# Reshaping a nanobody against a Panagrolaimus BTB protein

One glutamate on the target, a BTB domain-containing protein from Panagrolaimus, meets all three binding loops (CDRs) of the starting nanobody. Every structure here is computed, and every verdict on binding is a prediction rather than a measurement.

Target: MGSGMKEAVENRIYIDDFTFEAVKLVIEYLYERNIRNKINEENAYELLHFADKYDVRGLKHVLQDVLMQKITVPNVCMFANMSITSNAHELRECCICFLLKCVGKSVIADVQALDDEISCEVGRRSLL

Starting nanobody: QVQLVESGGGSAQPGGSLRLSCAVSGSNYIPYAAGWFRQAPGKQRELVARISGLDGSKNYADSVKGRFTISRDNGWNTVYLQSNSLKPEDSAVYYCNVKAYDSRGPRKYDYWGQGTQVTVSS

Computed backbone of the complex, before any changes:
Amino acid sequence: MGSGMKEAVENRIYIDDFTFEAVKLVIEYLYERNIRNKINEENAYELLHFADKYDVRGLKHVLQDVLMQKITVPNVCMFANMSITSNAHELRECCICFLLKCVGKSVIADVQALDDEISCEVGRRSLL
Amino acid sequence: QVQLVESGGGSAQPGGSLRLSCAVSGSNYIPYAAGWFRQAPGKQRELVARISGLDGSKNYADSVKGRFTISRDNGWNTVYLQSNSLKPEDSAVYYCNVKAYDSRGPRKYDYWGQGTQVTVSS
């Protein structure tokens, strides 16, 4: 097993909310392995929730950095919604800025599924 | 609560084309991947095509590469399978699949349509 800090994190984690595969990636991160190329659609949101719930700030930053570099018209509403429930403030801001650039230029077909907080903020900023 | 409704199935001649559509509706979900699966009588359900919500990457079964194309609209409201150069071996029930997160937590769910029949005659 890892250091005392890593063992304490493992001892406090209830796996029933998180897949074994996600917890394994967190452990790899804590052992200072590069996990950036292992972040994918199956684990990204789950890992954000883990990092938020257990206050793993370095992991939360890494996850946001990876996702912010991947924002596109097809995925921005998905990423924005992920950012709200995981308290991923850097990602949230990046998505809002991306959405503002889309106003009048791109069709965001899933805007109706966008979290109310995000849609209200985009609306507010678009009037400024 | 996500609902998937397939359409566009039916009969085709060998070498013909069909465009399958999957209408996706619901609330409190964050879709992150979609796919088409098929099941012929006496066979296991198999992956035909998949598209990632993260980076848009697409994967195909070897048996359909170069003939089938998966796509979706920007809003994940519709997932398509363009099925060209159809063969009798492509006859099966085709199922739409959407993978989604619960919008409120870390849980993941698979959602499936009821299927649409594709029949390619000789």

Numbering is sequential along each chain, not by an antibody scheme. That glutamate is target Glu41, which lies in a loop with Glu42, near the helical residues Tyr45, Leu67, Met78 and Phe79. Substitutions are always in the binder, and each candidate is built from and compared with the working design, the best so far.

## p.Tyr29Phe + p.Ile30Leu + p.Leu54Phe

In CDR1, Tyr29 has no steady contact, while Ile30 rests on target Tyr45, Met78, Asn81 and Met82. CDR2's Leu54 touches target Asn40, Glu41, Lys70 and Phe79. What follows from changing all three?

Predicted binding is stronger, and this becomes the working design. Phe29 stays free and Leu30 keeps only target Tyr45, but Phe54 trades target Lys70 for Ala44, Leu67 and Met78. Its ring plausibly fills this hydrophobic patch better, though no substitution is tested alone.

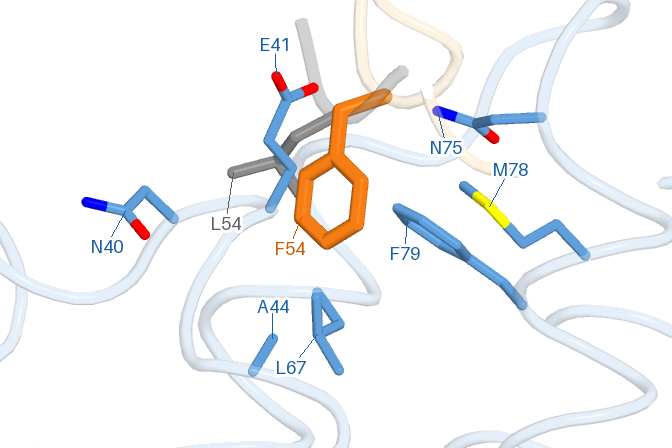
The p.Leu54Phe site with target Glu41, Leu67, Met78 and Phe79; close-ups show old side chains gray, new ones orange and target residues blue. Each close-up shows one of several predicted models, with close polar atoms joined by dashes; the text follows the consensus of the predictions, so the two can differ.

## p.Tyr32Ile + p.Lys99Thr

Binder Tyr32 lies against target Glu41 and Glu42, hydrogen bonding to the latter, which CDR3's Lys99 grazes. How do smaller, branched residues fare?

The pair is predicted to be damaging. The pose shifts, Ile32 touches target Met78 instead, and Thr99 has no steady partner. Losing a hydroxyl and a positive charge beside the glutamates may explain it.

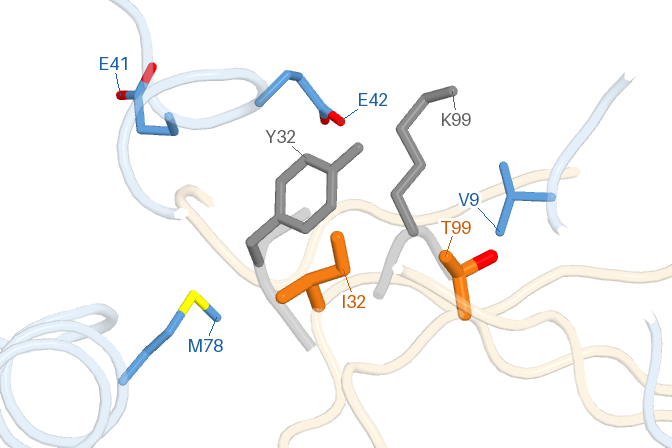
Substitutions p.Tyr32Ile + p.Lys99Thr with target Glu41, Glu42 and Met78.

## p.Tyr101Glu

Tyr101 in CDR3 hydrogen bonds to target Glu41's backbone and leans on target Tyr45. What does a carboxylate do here?

The candidate is far less likely to bind, by the model, which finds no reliable pose. Glutamate probably sacrifices aromatic packing while bringing negative charge to an acidic surface.

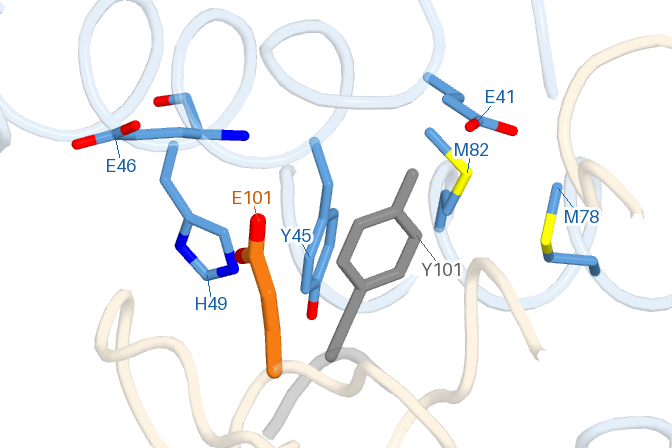
Substitution p.Tyr101Glu with target Glu41, Tyr45 and Glu46.

## p.Ser52Lys + p.Phe54Asp + p.Pro106Leu

Binder Ser52 hydrogen bonds to target Glu41, Phe54 occupies the hydrophobic patch, and CDR3's Pro106 touches target Asp17, Phe18, Glu46 and His49. What happens with two new charges and a leucine?

Predicted binding is much weaker, and the placement is uncertain. Burying aspartate among nonpolar residues is a likely cost, although the other substitutions may contribute.

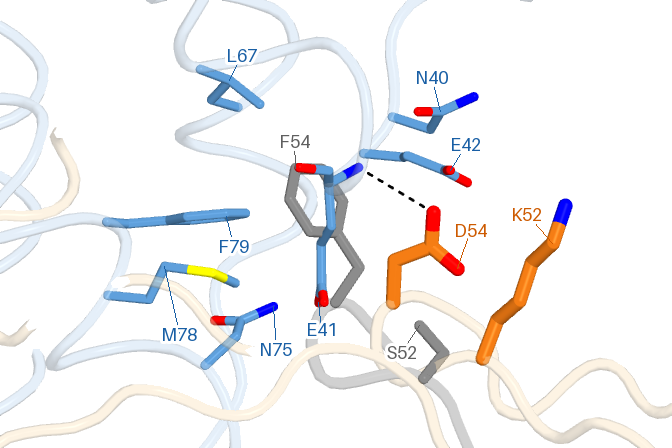
Substitutions p.Phe54Asp and p.Ser52Lys with target Glu41, Leu67 and Phe79.

## p.Ala33Thr + p.Phe54Tyr + p.Tyr101Phe

Binder Ala33 brushes target Glu41, Phe54 sits against target Leu67 and Phe79, and Tyr101 bonds to target Glu41's backbone. Do these small changes matter?

They are predicted to be severely damaging, leaving no dependable pose. Phe101 lacks the hydrogen-bonding hydroxyl, while Tyr54 may push one into nonpolar surroundings. Neither effect can be separated from Thr33's.

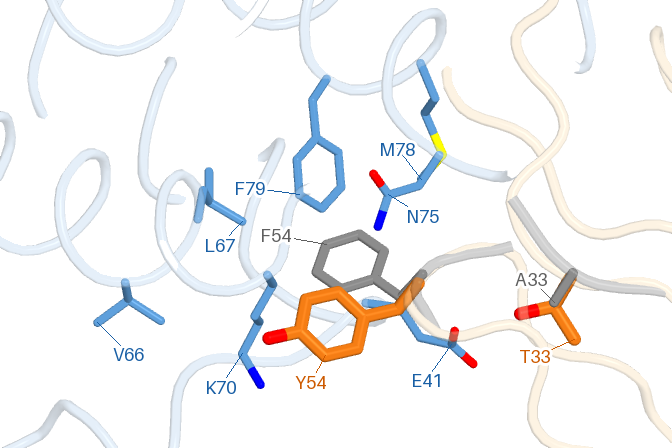
Substitutions p.Phe54Tyr and p.Ala33Thr, laid onto the earlier pose, with target Glu41, Leu67 and Phe79.

## p.Gly53Val + p.Phe54Ser

Binder Gly53 skims target Glu41, Asn75 and Met78, next to Phe54 in its patch. What if the bulk moves one position back?

Predicted binding is far weaker. In a shifted pose, Val53 meets target Pro74 and Ser54 hydrogen bonds to target Glu41 and Asn75. These bonds apparently cannot offset the vacated patch and the lost bond from binder Tyr32 to target Glu42.

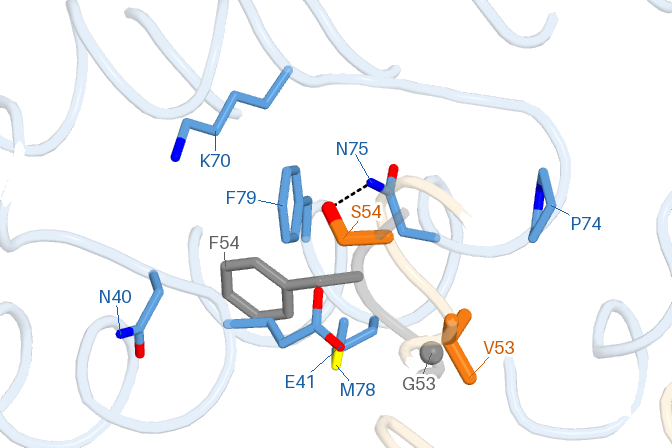
Substitutions p.Phe54Ser and p.Gly53Val with target Glu41, Pro74 and Asn75.

## p.Tyr32Gly + p.Phe54Ile

Binder Tyr32 covers the target's glutamate pair, and Phe54 reaches target Leu67 and Phe79. Are their rings needed?

By the model, binding becomes much less likely, with no trustworthy pose. Glycine leaves a gap and isoleucine has a different shape from a flat ring, so either could be responsible.

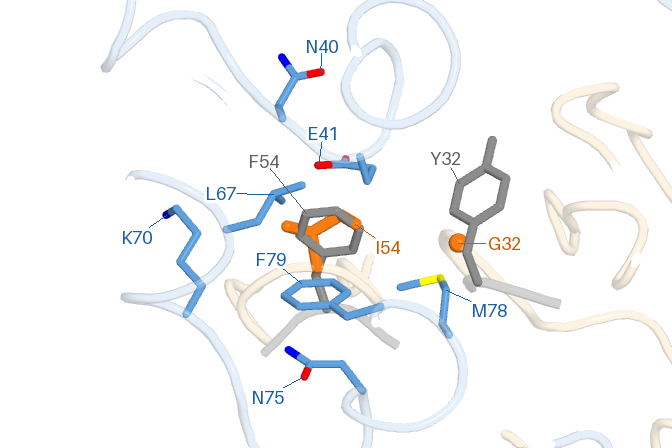
Substitutions p.Phe54Ile and p.Tyr32Gly with target Glu41, Leu67 and Phe79.

## p.Lys99Val

Binder Lys99 only just reaches target Glu42. Does so faint a contact count?

The substitution is predicted to be damaging. Val99 makes no steady contact, and binder Asp102 loses its backbone hydrogen bond to target Tyr45. Lysine may offer electrostatic attraction or support the loop.

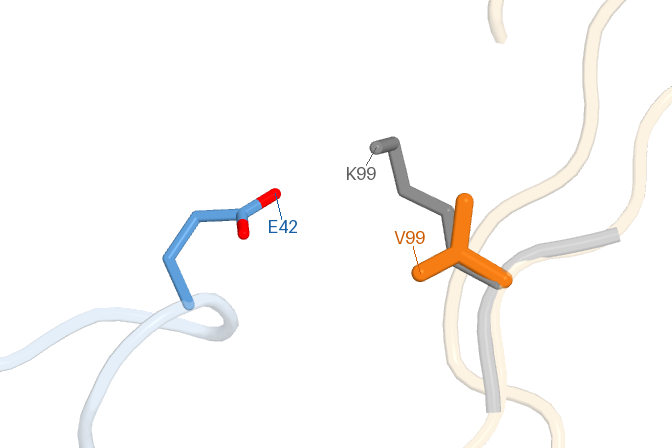
Substitution p.Lys99Val with target Glu42.

## p.Arg50Tyr + p.Pro106Phe

CDR2's Arg50 forms salt bridges with target Glu41 and Glu42, while Pro106 rests near target Phe18 and His49. How do aromatic residues compare?

Predicted binding is weaker. The binder shifts, Tyr50 hydrogen bonds to target Glu41, and Phe106 scarcely reaches target His49. Both the lost charge pairing and the lost proline packing could matter.

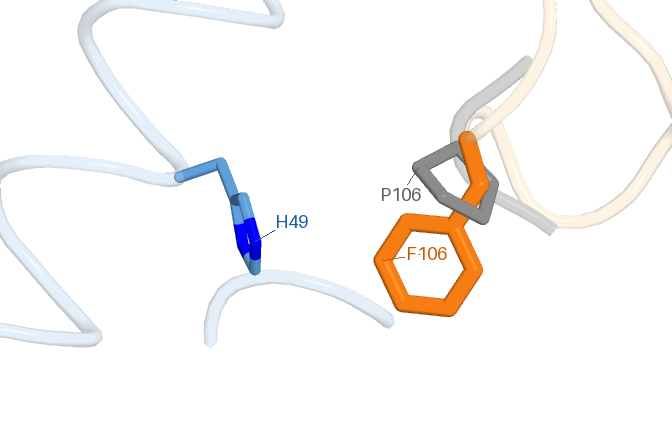
Substitution p.Pro106Phe with target His49, the old binder laid onto the new pose.

## p.Tyr32Leu + p.Asp102Pro

Binder Tyr32 hydrogen bonds to target Glu42, and Asp102's backbone to target Tyr45. What do leucine and proline bring?

The model finds this candidate far less likely to bind and cannot settle on a pose. Leucine has no hydroxyl, and proline restricts the backbone and removes its amide hydrogen, so both bonds may be at risk.

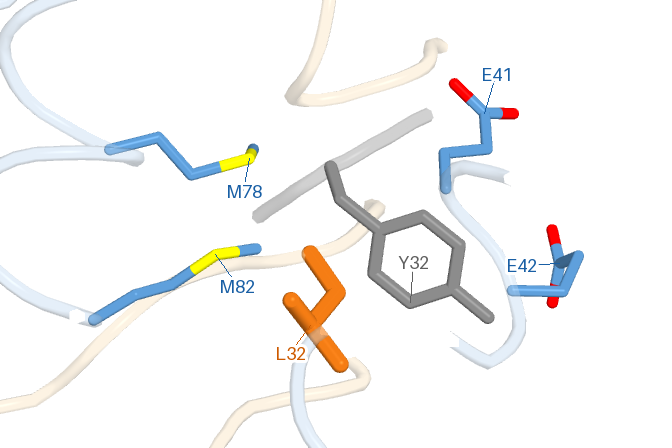
Substitution p.Tyr32Leu with target Glu41, Glu42 and Met78.

## p.Asp102Thr

Binder Asp102 holds target Tyr45 through its backbone. Does its side chain matter?

Predicted binding is weaker. Thr102 barely meets target Tyr45, and binder Gly105 also loses its backbone bond to that residue. Aspartate may help shape CDR3.

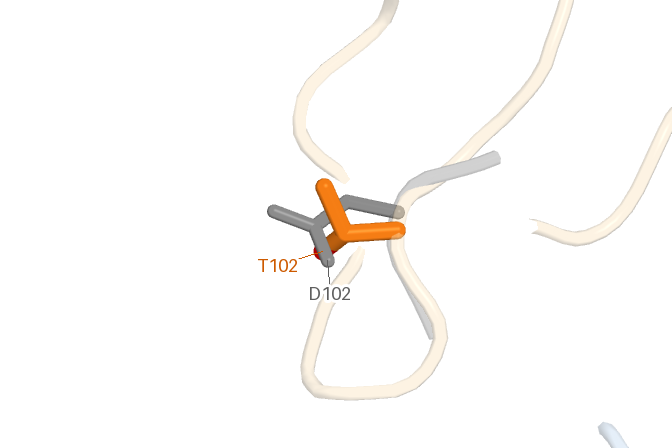
Substitution p.Asp102Thr, with no target residue close enough to draw.

## p.Tyr32Asn + p.Lys108Met

Binder Tyr32 and CDR3's Lys108 both hydrogen bond to target Glu42, and the lysine adds a salt bridge. How do asparagine and methionine serve?

The predicted damage is large. Asn32 and Met108 hardly touch the glutamates, and binder Arg50 loses its bridge to target Glu42. Stripping that carboxylate of its partners is the likely cause.

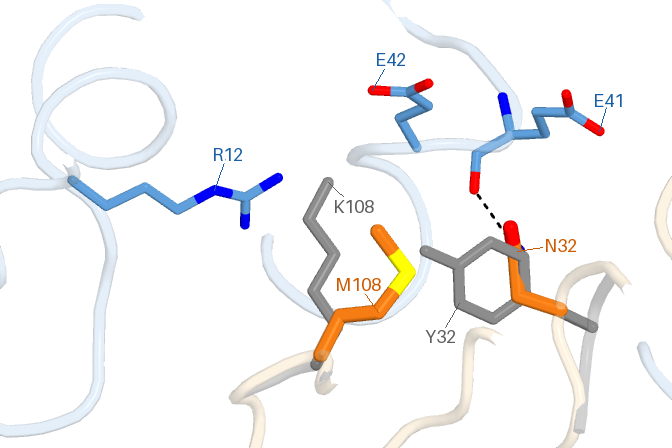
Substitutions p.Tyr32Asn + p.Lys108Met with target Arg12, Glu41 and Glu42, the old binder laid onto the new pose.

## p.Ala34Met + p.Gly53Ser

Binder Ala34 has no steady target contact, and Gly53 lightly touches target Glu41, Asn75 and Met78. What does enlarging both do?

The pair is predicted to be advantageous and is carried forward. Met34 remains off the interface, while Ser53 makes a backbone hydrogen bond to target Asn75. The pose shifts, bringing binder Leu30 onto target Cys77 and Ala113. Either substitution might favor this seating.

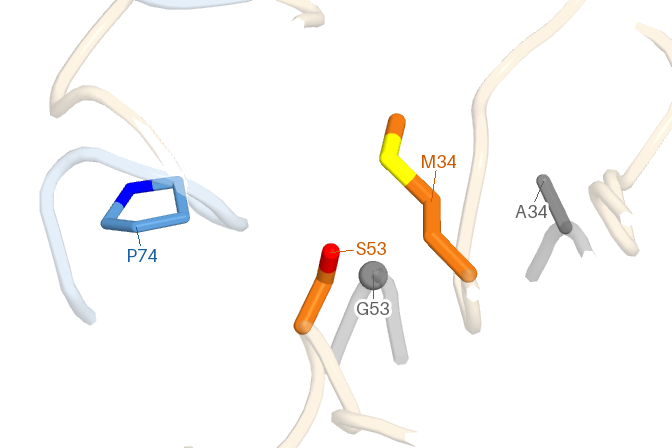
Substitutions p.Gly53Ser and p.Ala34Met with target Pro74.

## p.Pro31Ala

CDR1's Pro31 grazes target Met78 and Asp110. What changes without its ring?

Predicted binding is stronger, making this the working design. Ala31 forms a backbone hydrogen bond to target Asp110, probably using the amide hydrogen that proline lacks. Binder Ser52 also regains its bond to target Glu41.

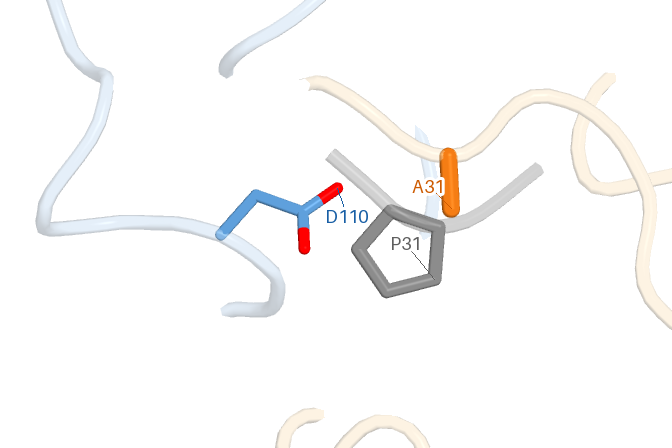
Substitution p.Pro31Ala with target Asp110.

## p.Ser53Gly + p.Asp110Glu

Ser53 bonds to target Asn75. The binder's own Asp110, in CDR3, pairs backbones with target Glu7 and touches target Val9. What if one shrinks and the other lengthens?

This candidate is less likely to bind, by the model. Gly53 only skims target Asn75, Glu110 has no steady contact, and binder Ala31 loses its bond to target Asp110. The lost backbone bonds suggest that the loops sit less well.

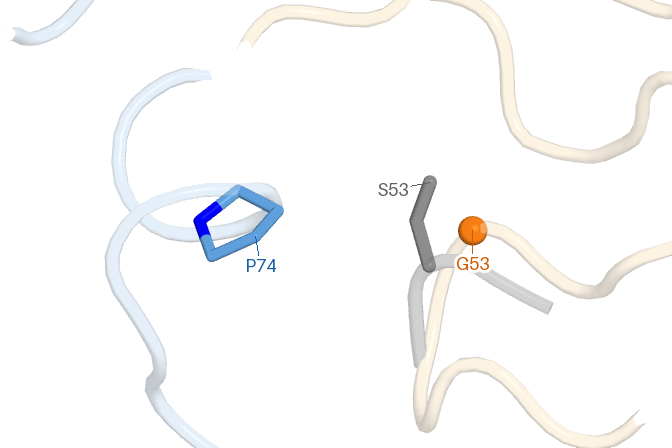
Substitution p.Ser53Gly with target Pro74.

## p.Gly105Met

Gly105 in CDR3 brushes target Tyr45. What does a long side chain do here?

It is predicted to be tolerated, with essentially no change, so the working design keeps glycine. Met105 touches target Tyr45 just as lightly, apparently finding nothing to fill.

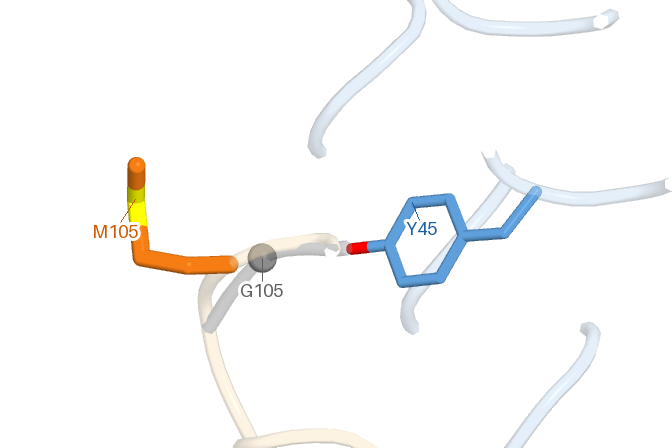
Substitution p.Gly105Met with target Tyr45.

## p.Phe29Lys + p.Tyr32His

Binder Phe29 now grazes target Asp110 and Ala113, while Tyr32 touches target Glu41, Glu42 and Met78. How do a positive charge and a smaller ring fare?

Predicted binding is weaker. Lys29 gains a salt bridge to target Asp110, but His32 no longer reaches target Glu42. That lost hydrogen bond may outweigh the new bridge.

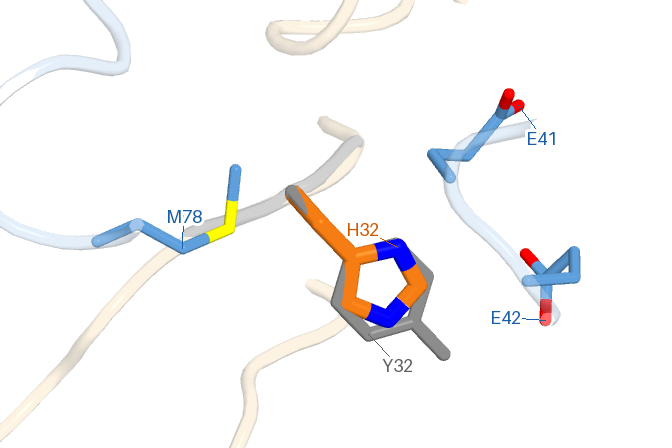
Substitution p.Tyr32His with target Glu41, Glu42 and Met78.

## What this target wants

The best design carries p.Tyr29Phe + p.Ile30Leu + p.Pro31Ala + p.Ala34Met + p.Gly53Ser + p.Leu54Phe. Its predicted binding is far stronger than the starting nanobody's, and its interface is modelled with confidence.

Final nanobody: QVQLVESGGGSAQPGGSLRLSCAVSGSNFLAYAMGWFRQAPGKQRELVARISSFDGSKNYADSVKGRFTISRDNGWNTVYLQSNSLKPEDSAVYYCNVKAYDSRGPRKYDYWGQGTQVTVSS

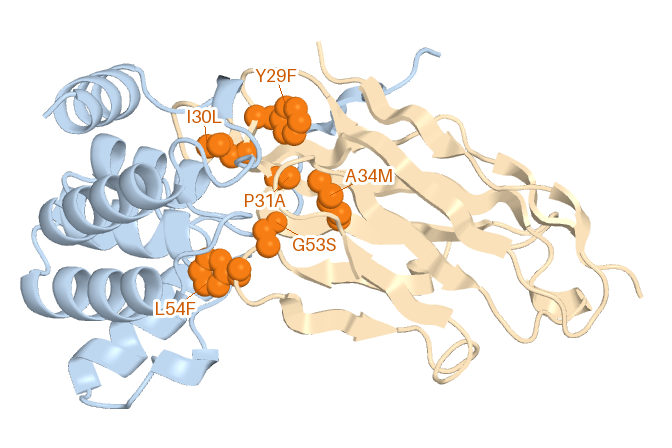
The final complex, with the target pale blue, the binder pale orange and side chains that differ from the start as orange spheres.

The predictions favor surrounding target Glu41 and Glu42 with positive charges and hydrogen-bond donors: binder Arg50, Lys108, Tyr32, Tyr101 and Ser52, with Lys99 nearby. For the patch around target Leu67, Met78 and Phe79, they favor phenylalanine at binder position 54, with Leu30 covering neighboring Cys77 and Ala113. Small residues at binder positions 31 and 53, alanine and serine, suit backbone bonds to target Asp110 and Asn75.

The predictions disfavor glutamate at binder position 101, proline at 31, valine at 99 and threonine at 102. Every candidate replacing Tyr32 or Phe54 also fares worse, so both are best kept, although those replacements always come with other substitutions.